Student: What are the two starting sequences?

Tutor: The target is a DUF2922 domain-containing protein from Candidatus Epulonipiscium sp., possibly just one domain of it: MDTNKVLEMIFVADDGGKITISVPSPKEGLTDQEVDAVMDGIIEANIFSNNHGSLVEKSGARKVTKTIEEITLQ

The binder is an antibody Fv with a heavy and a light chain: VH: QVQLVQSGAEVKKPGSSVKVSCKASGGTESHYSPSWVRQAPGQGLEWMGGIIPTSGTTNYAQKFQGRVTITADESTSTAYMELSSLRSEDTAVYYCARALLLIDLILFWGQGTLVTVSS VL: DIQMTQSPSSLSASVGDRVTITCRASQSIDQRLNWYQQKPGKAPKLLIYAASQLQSGVPSRFSGSGSGTDFTLTISSLQPEDFATYYCQQTYDDVWTFGQGTKVEIK

Backbone model:
Amino acid sequence: MDTNKVLEMIFVADDGGKITISVPSPKEGLTDQEVDAVMDGIIEANIFSNNHGSLVEKSGARKVTKTIEEITLQ
Amino acid sequence: QVQLVQSGAEVKKPGSSVKVSCKASGGTESHYSPSWVRQAPGQGLEWMGGIIPTSGTTNYAQKFQGRVTITADESTSTAYMELSSLRSEDTAVYYCARALLLIDLILFWGQGTLVTVSS
Amino acid sequence: DIQMTQSPSSLSASVGDRVTITCRASQSIDQRLNWYQQKPGKAPKLLIYAASQLQSGVPSRFSGSGSGTDFTLTISSLQPEDFATYYCQQTYDDVWTFGQGTKVEIK
């Protein structure tokens, strides 16, 4: 059984579009405040602009856990 | 936009120390982790270490452990890297950088400081 | 420290060629691997993060893949501006490590 964890950070861009930046295998014990602070840094750094413009505001964040259990076939 | 300006080139004798400074402007200092990366002439990049701004915790590559000291002064937005017991193999361009932890990206780089170690 | 080994150390290719660079970690690093491009006299530039995520402003001819110990950077159709040295970097632990670099020369 494989368990994969990803942190998704969701932003609003200049044109109102939503952009997600994902962190694979986030460290255990990550607090809401730490994520919030990193998202502020991402906006300030302005290195994730695209056709929608710059990231201008935080929309949300979530930790996604996916579990894969293979079914054995004959 | 974050900009990093490093102190000027230095010529040092073997056995001495060098301290390179790196001043940041245009950003919130507590958002970023100062990091140092060097590159000897014609060689690849070597990560030397970094400092977590909120805790002051340092991490050094084993190759430099015991010889490198990385510090930061938040009041002046300046980071420092001091390398002691210099050898000719330490001749390199020393880059300061700022990283965003959690996503672990090196985002902003200084112009580099050439340190030449010669007898 | 986690060792990162790149292959090849250098290569020559023509404009339009598909170029593949590999990076191997001494232990599993999941997907916590970045790719940087460095041109002579310049600081490195981030291309790929989290093994496969294309950084903003990077042409779509660049792609990354892999997880665990084996990773690949691919340039689908080499352009004259892609003449550079490429580095992988692991960020799995608190001591980060670069690969030794792959120099790409355009013929």

Student: Where does the antibody sit?

Tutor: Its heavy loops cover a target helix running through V38, G41 and E44. The light chain meets the target's P24 to K27 stretch and its I47 to S49 loop. Numbering is sequential along each chain, and residues not marked heavy or light belong to the target. All structures and binding effects here are model predictions, so experiments could disagree.

Student: What happens with heavy L100R, light S56K and light D94M together?

Tutor: That design is expected to reduce affinity sharply. In the parent, meaning the best design so far, heavy L100 in CDR-H3 rests on G41 and I42, light S56 in CDR-L2 hydrogen-bonds to the F48 and S49 backbone, and light D94 in CDR-L3 forms a salt bridge with K27. Afterwards no reliable binding arrangement emerges. Burying arginine at a nonpolar spot could be costly, but no single swap can be blamed.

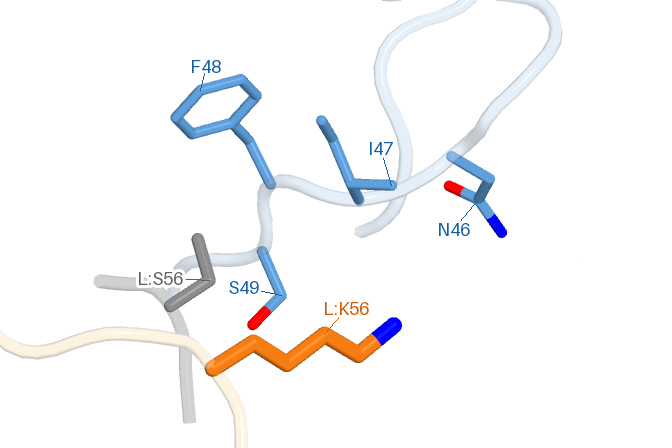
Light S56K beside target N46, I47, F48 and S49, with the old side chain gray, the new one orange and target residues blue. These views use one predicted model apiece and draw its polar contacts as dashes; the text follows the consensus of the predictions, so the two can differ.

Student: And light D94S alone?

Tutor: It is expected to reduce affinity. Uncharged serine loses the salt bridge to K27 and finds no lasting replacement, while light R32 loses its hydrogen bond to the P24 backbone. The charge pair may help steady this whole edge.

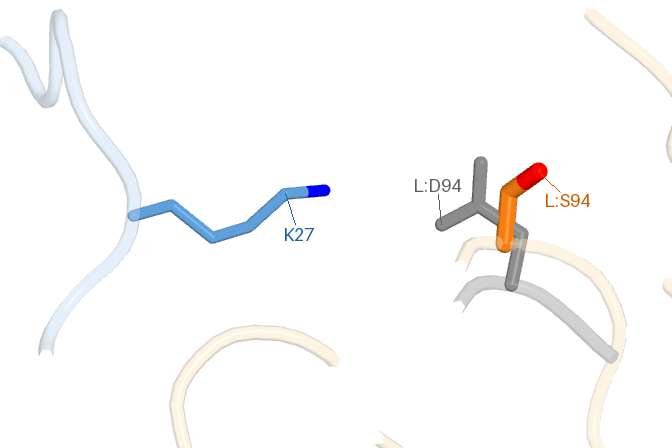
Light D94S with target K27.

Student: How about heavy L102R with light D30G and light Y49Q?

Tutor: Reduced affinity is the prediction. Heavy L102 in CDR-H3 fills a hydrophobic patch of L7, L30, V35 and V38. Arginine keeps only L30 of these and pairs with E34. In CDR-L1, glycine gives up light D30's hydrogen bond to S25, while framework light Y49's packing on F48 becomes a glutamine hydrogen bond to the S22 backbone. The new polar contacts apparently cannot repay the combined losses.

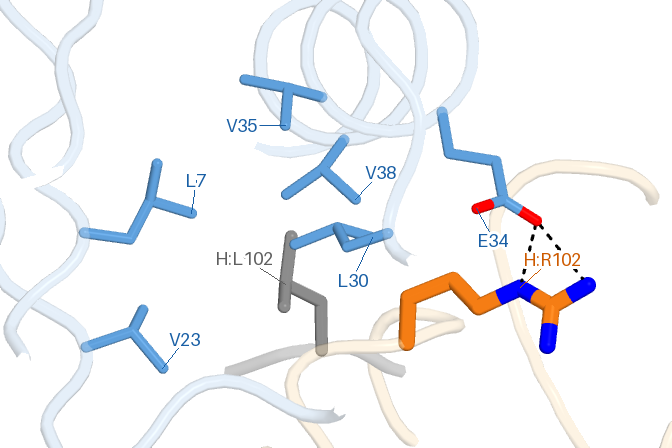
Heavy L102R among target L7, V23, L30, E34, V35 and V38.

Student: What does heavy F108V do?

Tutor: This swap is expected to reduce affinity. Both side chains touch A45 from CDR-H3, but with valine the neighbors shift. Heavy L100 leaves I42 and heavy H31 leaves G41, although heavy V2 gains contact with E44. The larger ring may brace the loops against the helix.

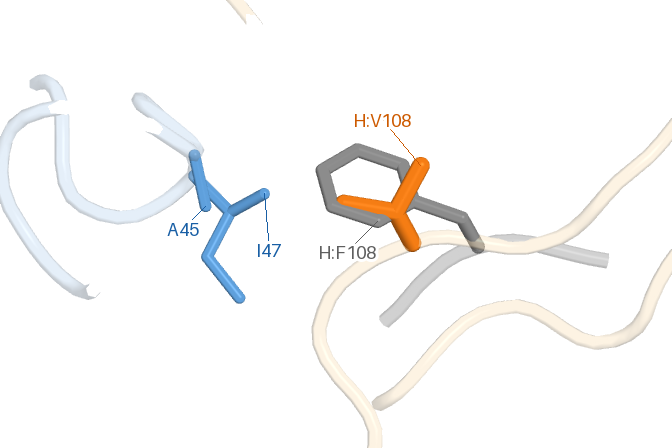
Heavy F108V near target A45 and I47.

Student: And heavy L102I?

Tutor: It is expected to enhance affinity, and this design becomes the parent. Isoleucine keeps L30 and V38, trading L7 and V35 for E34. Those contacts don't explain the gain, though branching near the backbone might stiffen the loop or fit the patch more snugly.

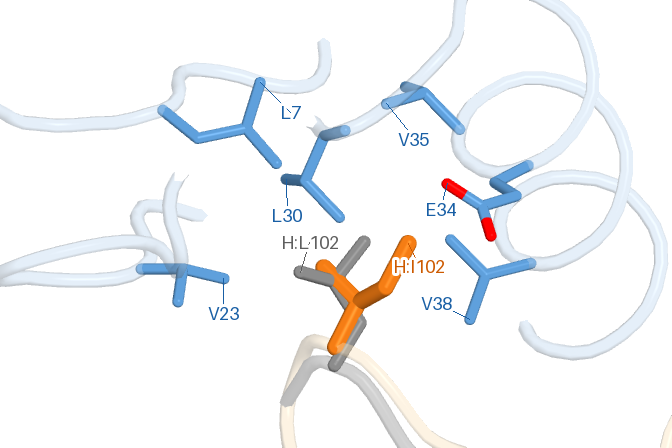
Heavy L102I among target L7, V23, L30, E34, V35 and V38.

Student: What about heavy I103F, light D30G and light D94Y?

Tutor: Together they are expected to reduce affinity greatly. In CDR-H3, heavy I103 touches V23 and F48, and phenylalanine adds M9, I21 and I42. However, light G30 loses the hydrogen bond to S25, and light Y94 merely leans on K27, which pairs with heavy D104 instead. Losing light D94 already looks costly alone, so the phenylalanine's own effect is unclear.

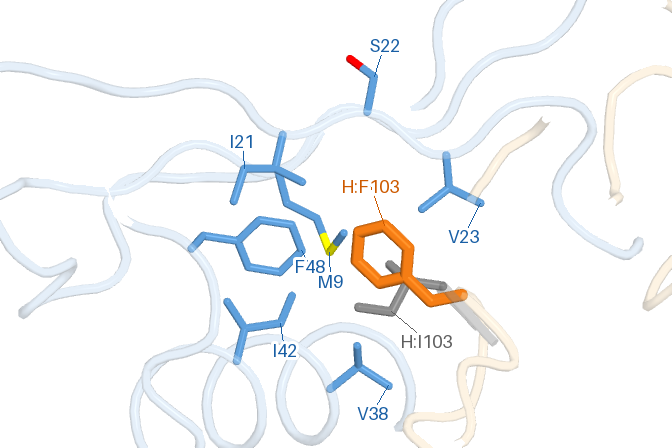
Heavy I103F among target M9, I21, V23, I42, F48 and their neighbors.

Student: How does light S56D fare?

Tutor: Predicted affinity is essentially unchanged, so the parent stays. Serine touches F48 and bonds to the S49 backbone. Aspartate keeps both and adds hydrogen bonds to the S49 side chain and N50 backbone. Such bonds may only replace ones made with water.

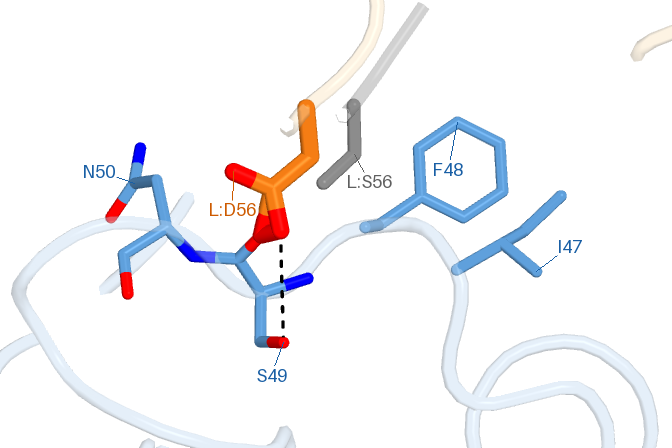
Light S56D beside target I47, F48, S49 and N50.

Student: And heavy G27K, heavy I102K and heavy D104Y?

Tutor: A large reduction in affinity is expected. Heavy position 27 in CDR-H1 only grazes E44 either way. Heavy K102 keeps isoleucine's partners and adds a salt bridge to E34, while heavy 104 in CDR-H3 goes from brushing K27 to packing on V23. Meanwhile heavy H31 loses D40 and E44, and heavy L100 loses I42. As with arginine, a charge in the hydrophobic patch is a suspect, but neither is tested alone.

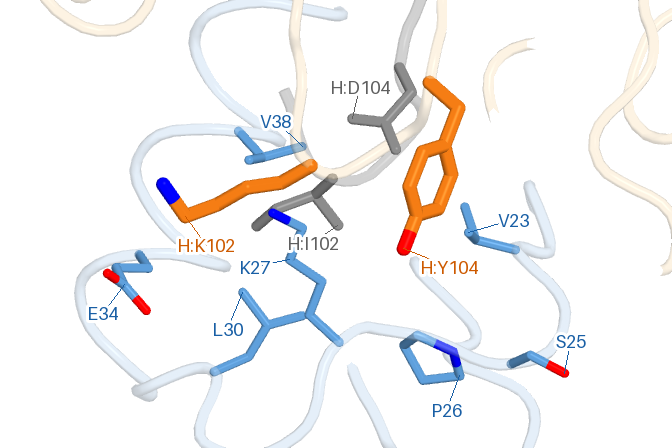
Heavy I102K and heavy D104Y with target V23, K27, L30, E34, V38 and their neighbors.

Student: What comes of heavy Y32I, heavy L107F and light T91Y?

Tutor: This combination is expected to reduce affinity substantially. Heavy Y32 in CDR-H1 packs against E44 and hydrogen-bonds to it, whereas isoleucine has no hydroxyl and loses contact. Heavy 107 in CDR-H3 touches I47 either way, and light 91 in CDR-L3 has no stable partner before or after. The lost E44 bond is a plausible cause, as is crowding by the new rings.

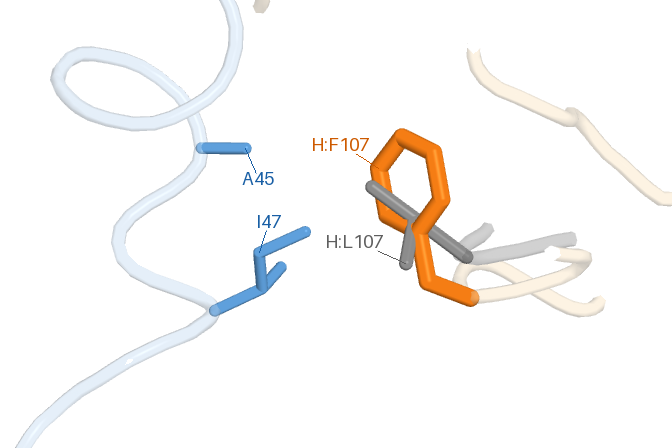
Heavy L107F near target A45 and I47.

Student: What about light R32M?

Tutor: That one swap is expected to reduce affinity steeply. From CDR-L1, the arginine hydrogen-bonds to the backbone of P24 and S25. Methionine cannot donate such bonds and hardly reaches P24, which light A50 also loses. The bonds seem to matter far more than any repulsion between arginine and nearby K27.

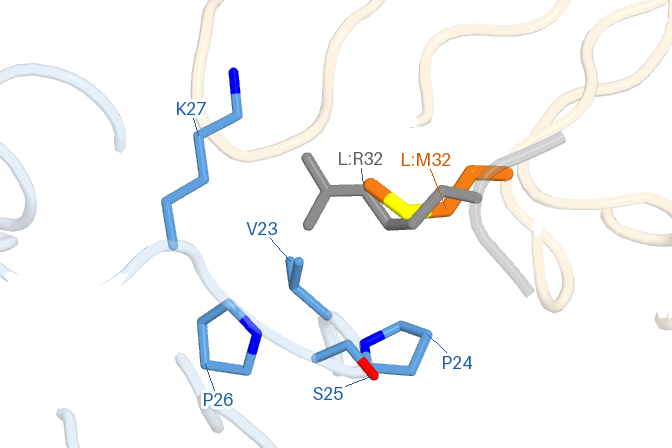
Light R32M beside target V23 through K27.

Student: And light S56R?

Tutor: It is expected to leave affinity about the same. Arginine exchanges serine's F48 and S49 contacts for hydrogen bonds to N46 and packing on I47. With either charge tolerated, light 56 looks permissive.

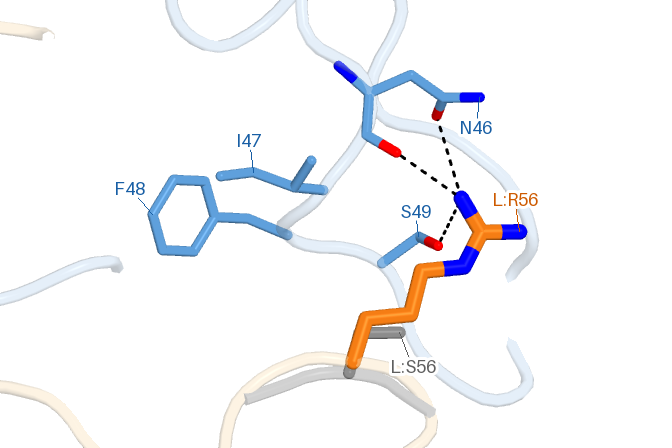
Light S56R beside target N46, I47, F48 and S49.

Student: How does light R32K compare with the parent?

Tutor: No real change in affinity is predicted. Lysine preserves the hydrogen bonds to the P24 and S25 backbone and also packs on S25. Set against methionine, this suggests that the position needs a long, positively charged donor.

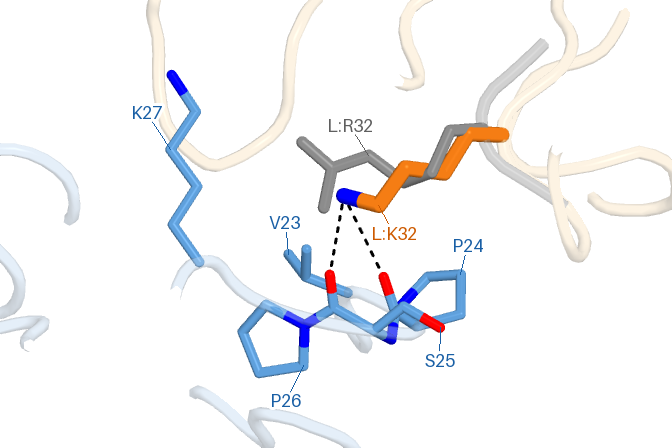
Light R32K beside target V23 through K27.

Student: And light S56T?

Tutor: Affinity is expected to hold steady. Threonine only skims I47, F48 and S49, so serine's hydrogen bond and packing there appear dispensable.

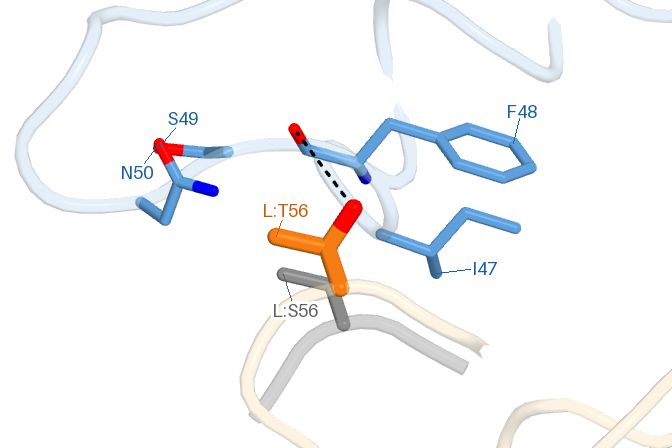
Light S56T beside target I47, F48, S49 and N50.

Student: What does light Q31V do?

Tutor: It is expected to reduce affinity. Both residues lie against P24 from CDR-L1, but with valine, light D30 stops packing on S25. A branched side chain may nudge the loop, though the contacts offer only that hint.

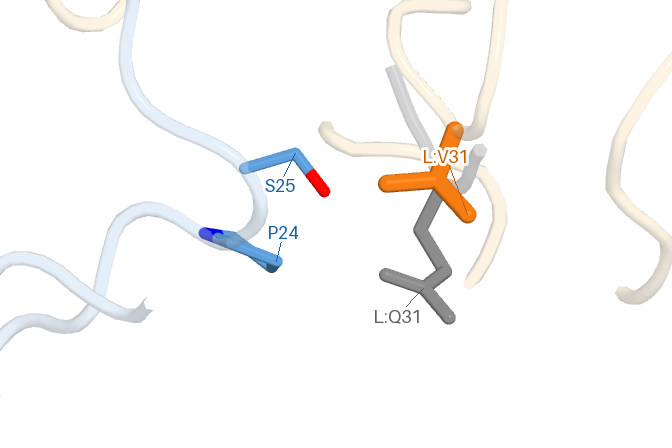
Light Q31V with target P24 and S25.

Student: And light Y92H?

Tutor: The predicted affinity barely moves. Either ring at this CDR-L3 position scarcely touches K27, so there is probably little to gain or lose.

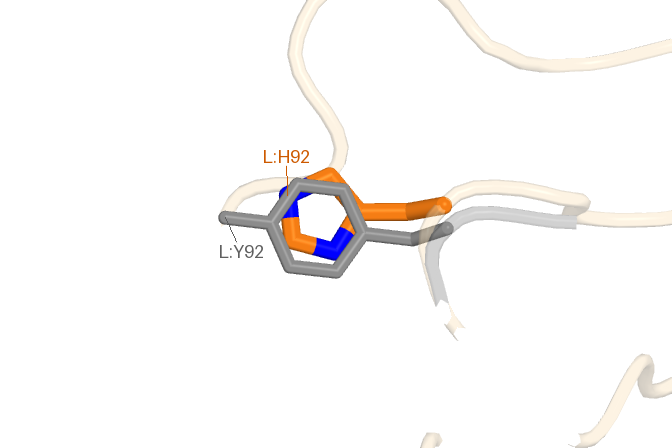
Light Y92H, with no target residue close enough to draw.

Student: What about light Q55I?

Tutor: This swap is expected to enhance affinity, giving a new parent. In CDR-L2, glutamine's hydrogen bond to the I47 backbone gives way to isoleucine packing on I47 and F48. Light S56 now bonds backbone to backbone with I47, and light R32 packs on S25. Covering those hydrophobic side chains while still satisfying the backbone probably accounts for the gain.

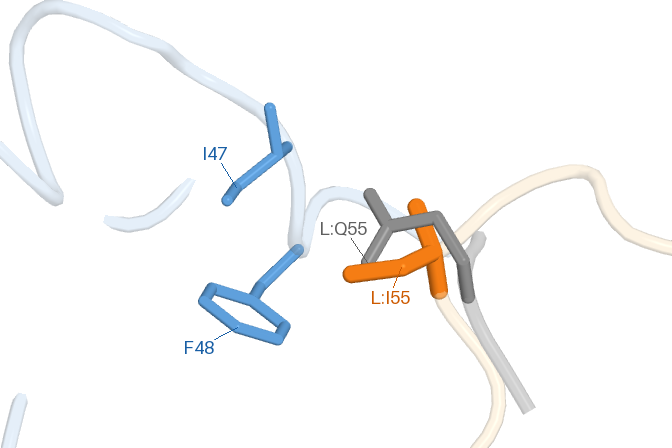
Light Q55I with target I47 and F48.

Student: And heavy H31Y, heavy L101P and light A50T together?

Tutor: They are expected to enhance affinity, and all three carry forward. In CDR-H1, tyrosine covers D40, G41 and E44, as histidine does. In CDR-H3, proline packs on V38, which leucine hardly reaches, and may stiffen the loop. In CDR-L2, threonine keeps alanine's contact with P24. Some packing on E44, A45 and F48 is lost elsewhere, and no swap can claim the credit alone.

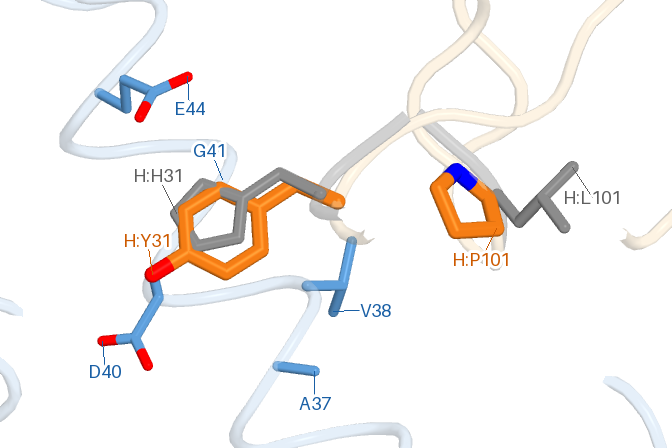
Heavy H31Y and heavy L101P along target A37, V38, D40, G41 and E44.

Student: What happens with light S56G?

Tutor: Affinity is expected to stay level, so the parent is kept. Glycine loses serine's packing on I47, F48 and S49 and its hydrogen bond to S49, but retains the backbone bond with I47, which needs no side chain. Small packing gains elsewhere, including heavy F108 on A45, may compensate.

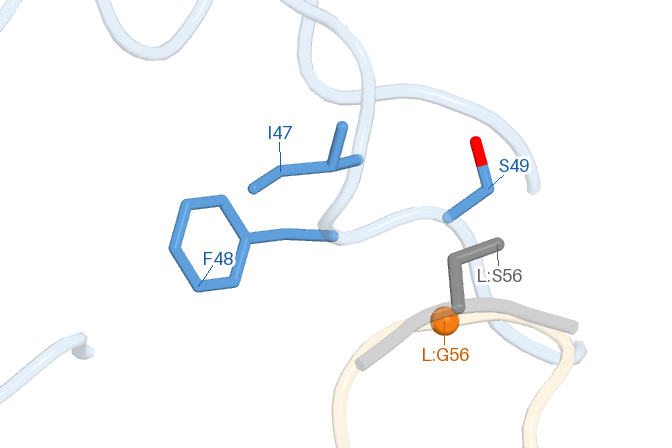
Light S56G beside target I47, F48 and S49.

Student: Which design comes out best overall?

Tutor: The one carrying heavy H31Y, heavy L101P, heavy L102I, light A50T and light Q55I. It has a confidently modelled interface and is expected to enhance affinity greatly over the start: VH: QVQLVQSGAEVKKPGSSVKVSCKASGGTESYYSPSWVRQAPGQGLEWMGGIIPTSGTTNYAQKFQGRVTITADESTSTAYMELSSLRSEDTAVYYCARALPIIDLILFWGQGTLVTVSS VL: DIQMTQSPSSLSASVGDRVTITCRASQSIDQRLNWYQQKPGKAPKLLIYTASQLISGVPSRFSGSGSGTDFTLTISSLQPEDFATYYCQQTYDDVWTFGQGTKVEIK

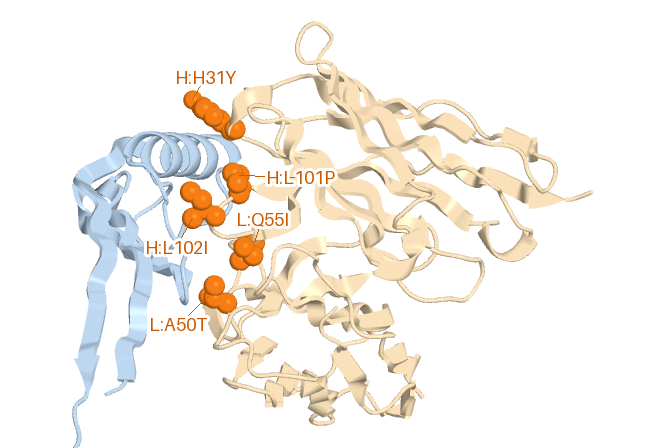
The final complex, with the target pale blue, the binder pale orange and side chains that differ from the start as orange spheres.

Student: So what does this target want from a binder?

Tutor: The predictions favor a nonpolar CDR-H3 against V23, L30, V35, V38 and I42, with isoleucine at heavy 102 and the best design's leucine, proline and isoleucine at heavy 100, 101 and 103. Heavy 108 prefers phenylalanine to valine, and light 55 prefers isoleucine to glutamine beside I47 and F48.

Around that core, they favor specific polar partners: arginine or lysine at light 32 for the P24 and S25 backbone, aspartate at light 94 for K27, and glutamine rather than valine at light 31. Heavy T28 and heavy Y32, which hydrogen-bond to E44, look worth keeping, though neither is changed alone.

They argue against removing those polar anchors and, less certainly, against positive charges at heavy 100 or 102, even with a salt bridge to E34 on offer. Light 56 accepts varied side chains and light 92 accepts either ring, but extra hydrogen bonds at light 56 bring no predicted gain.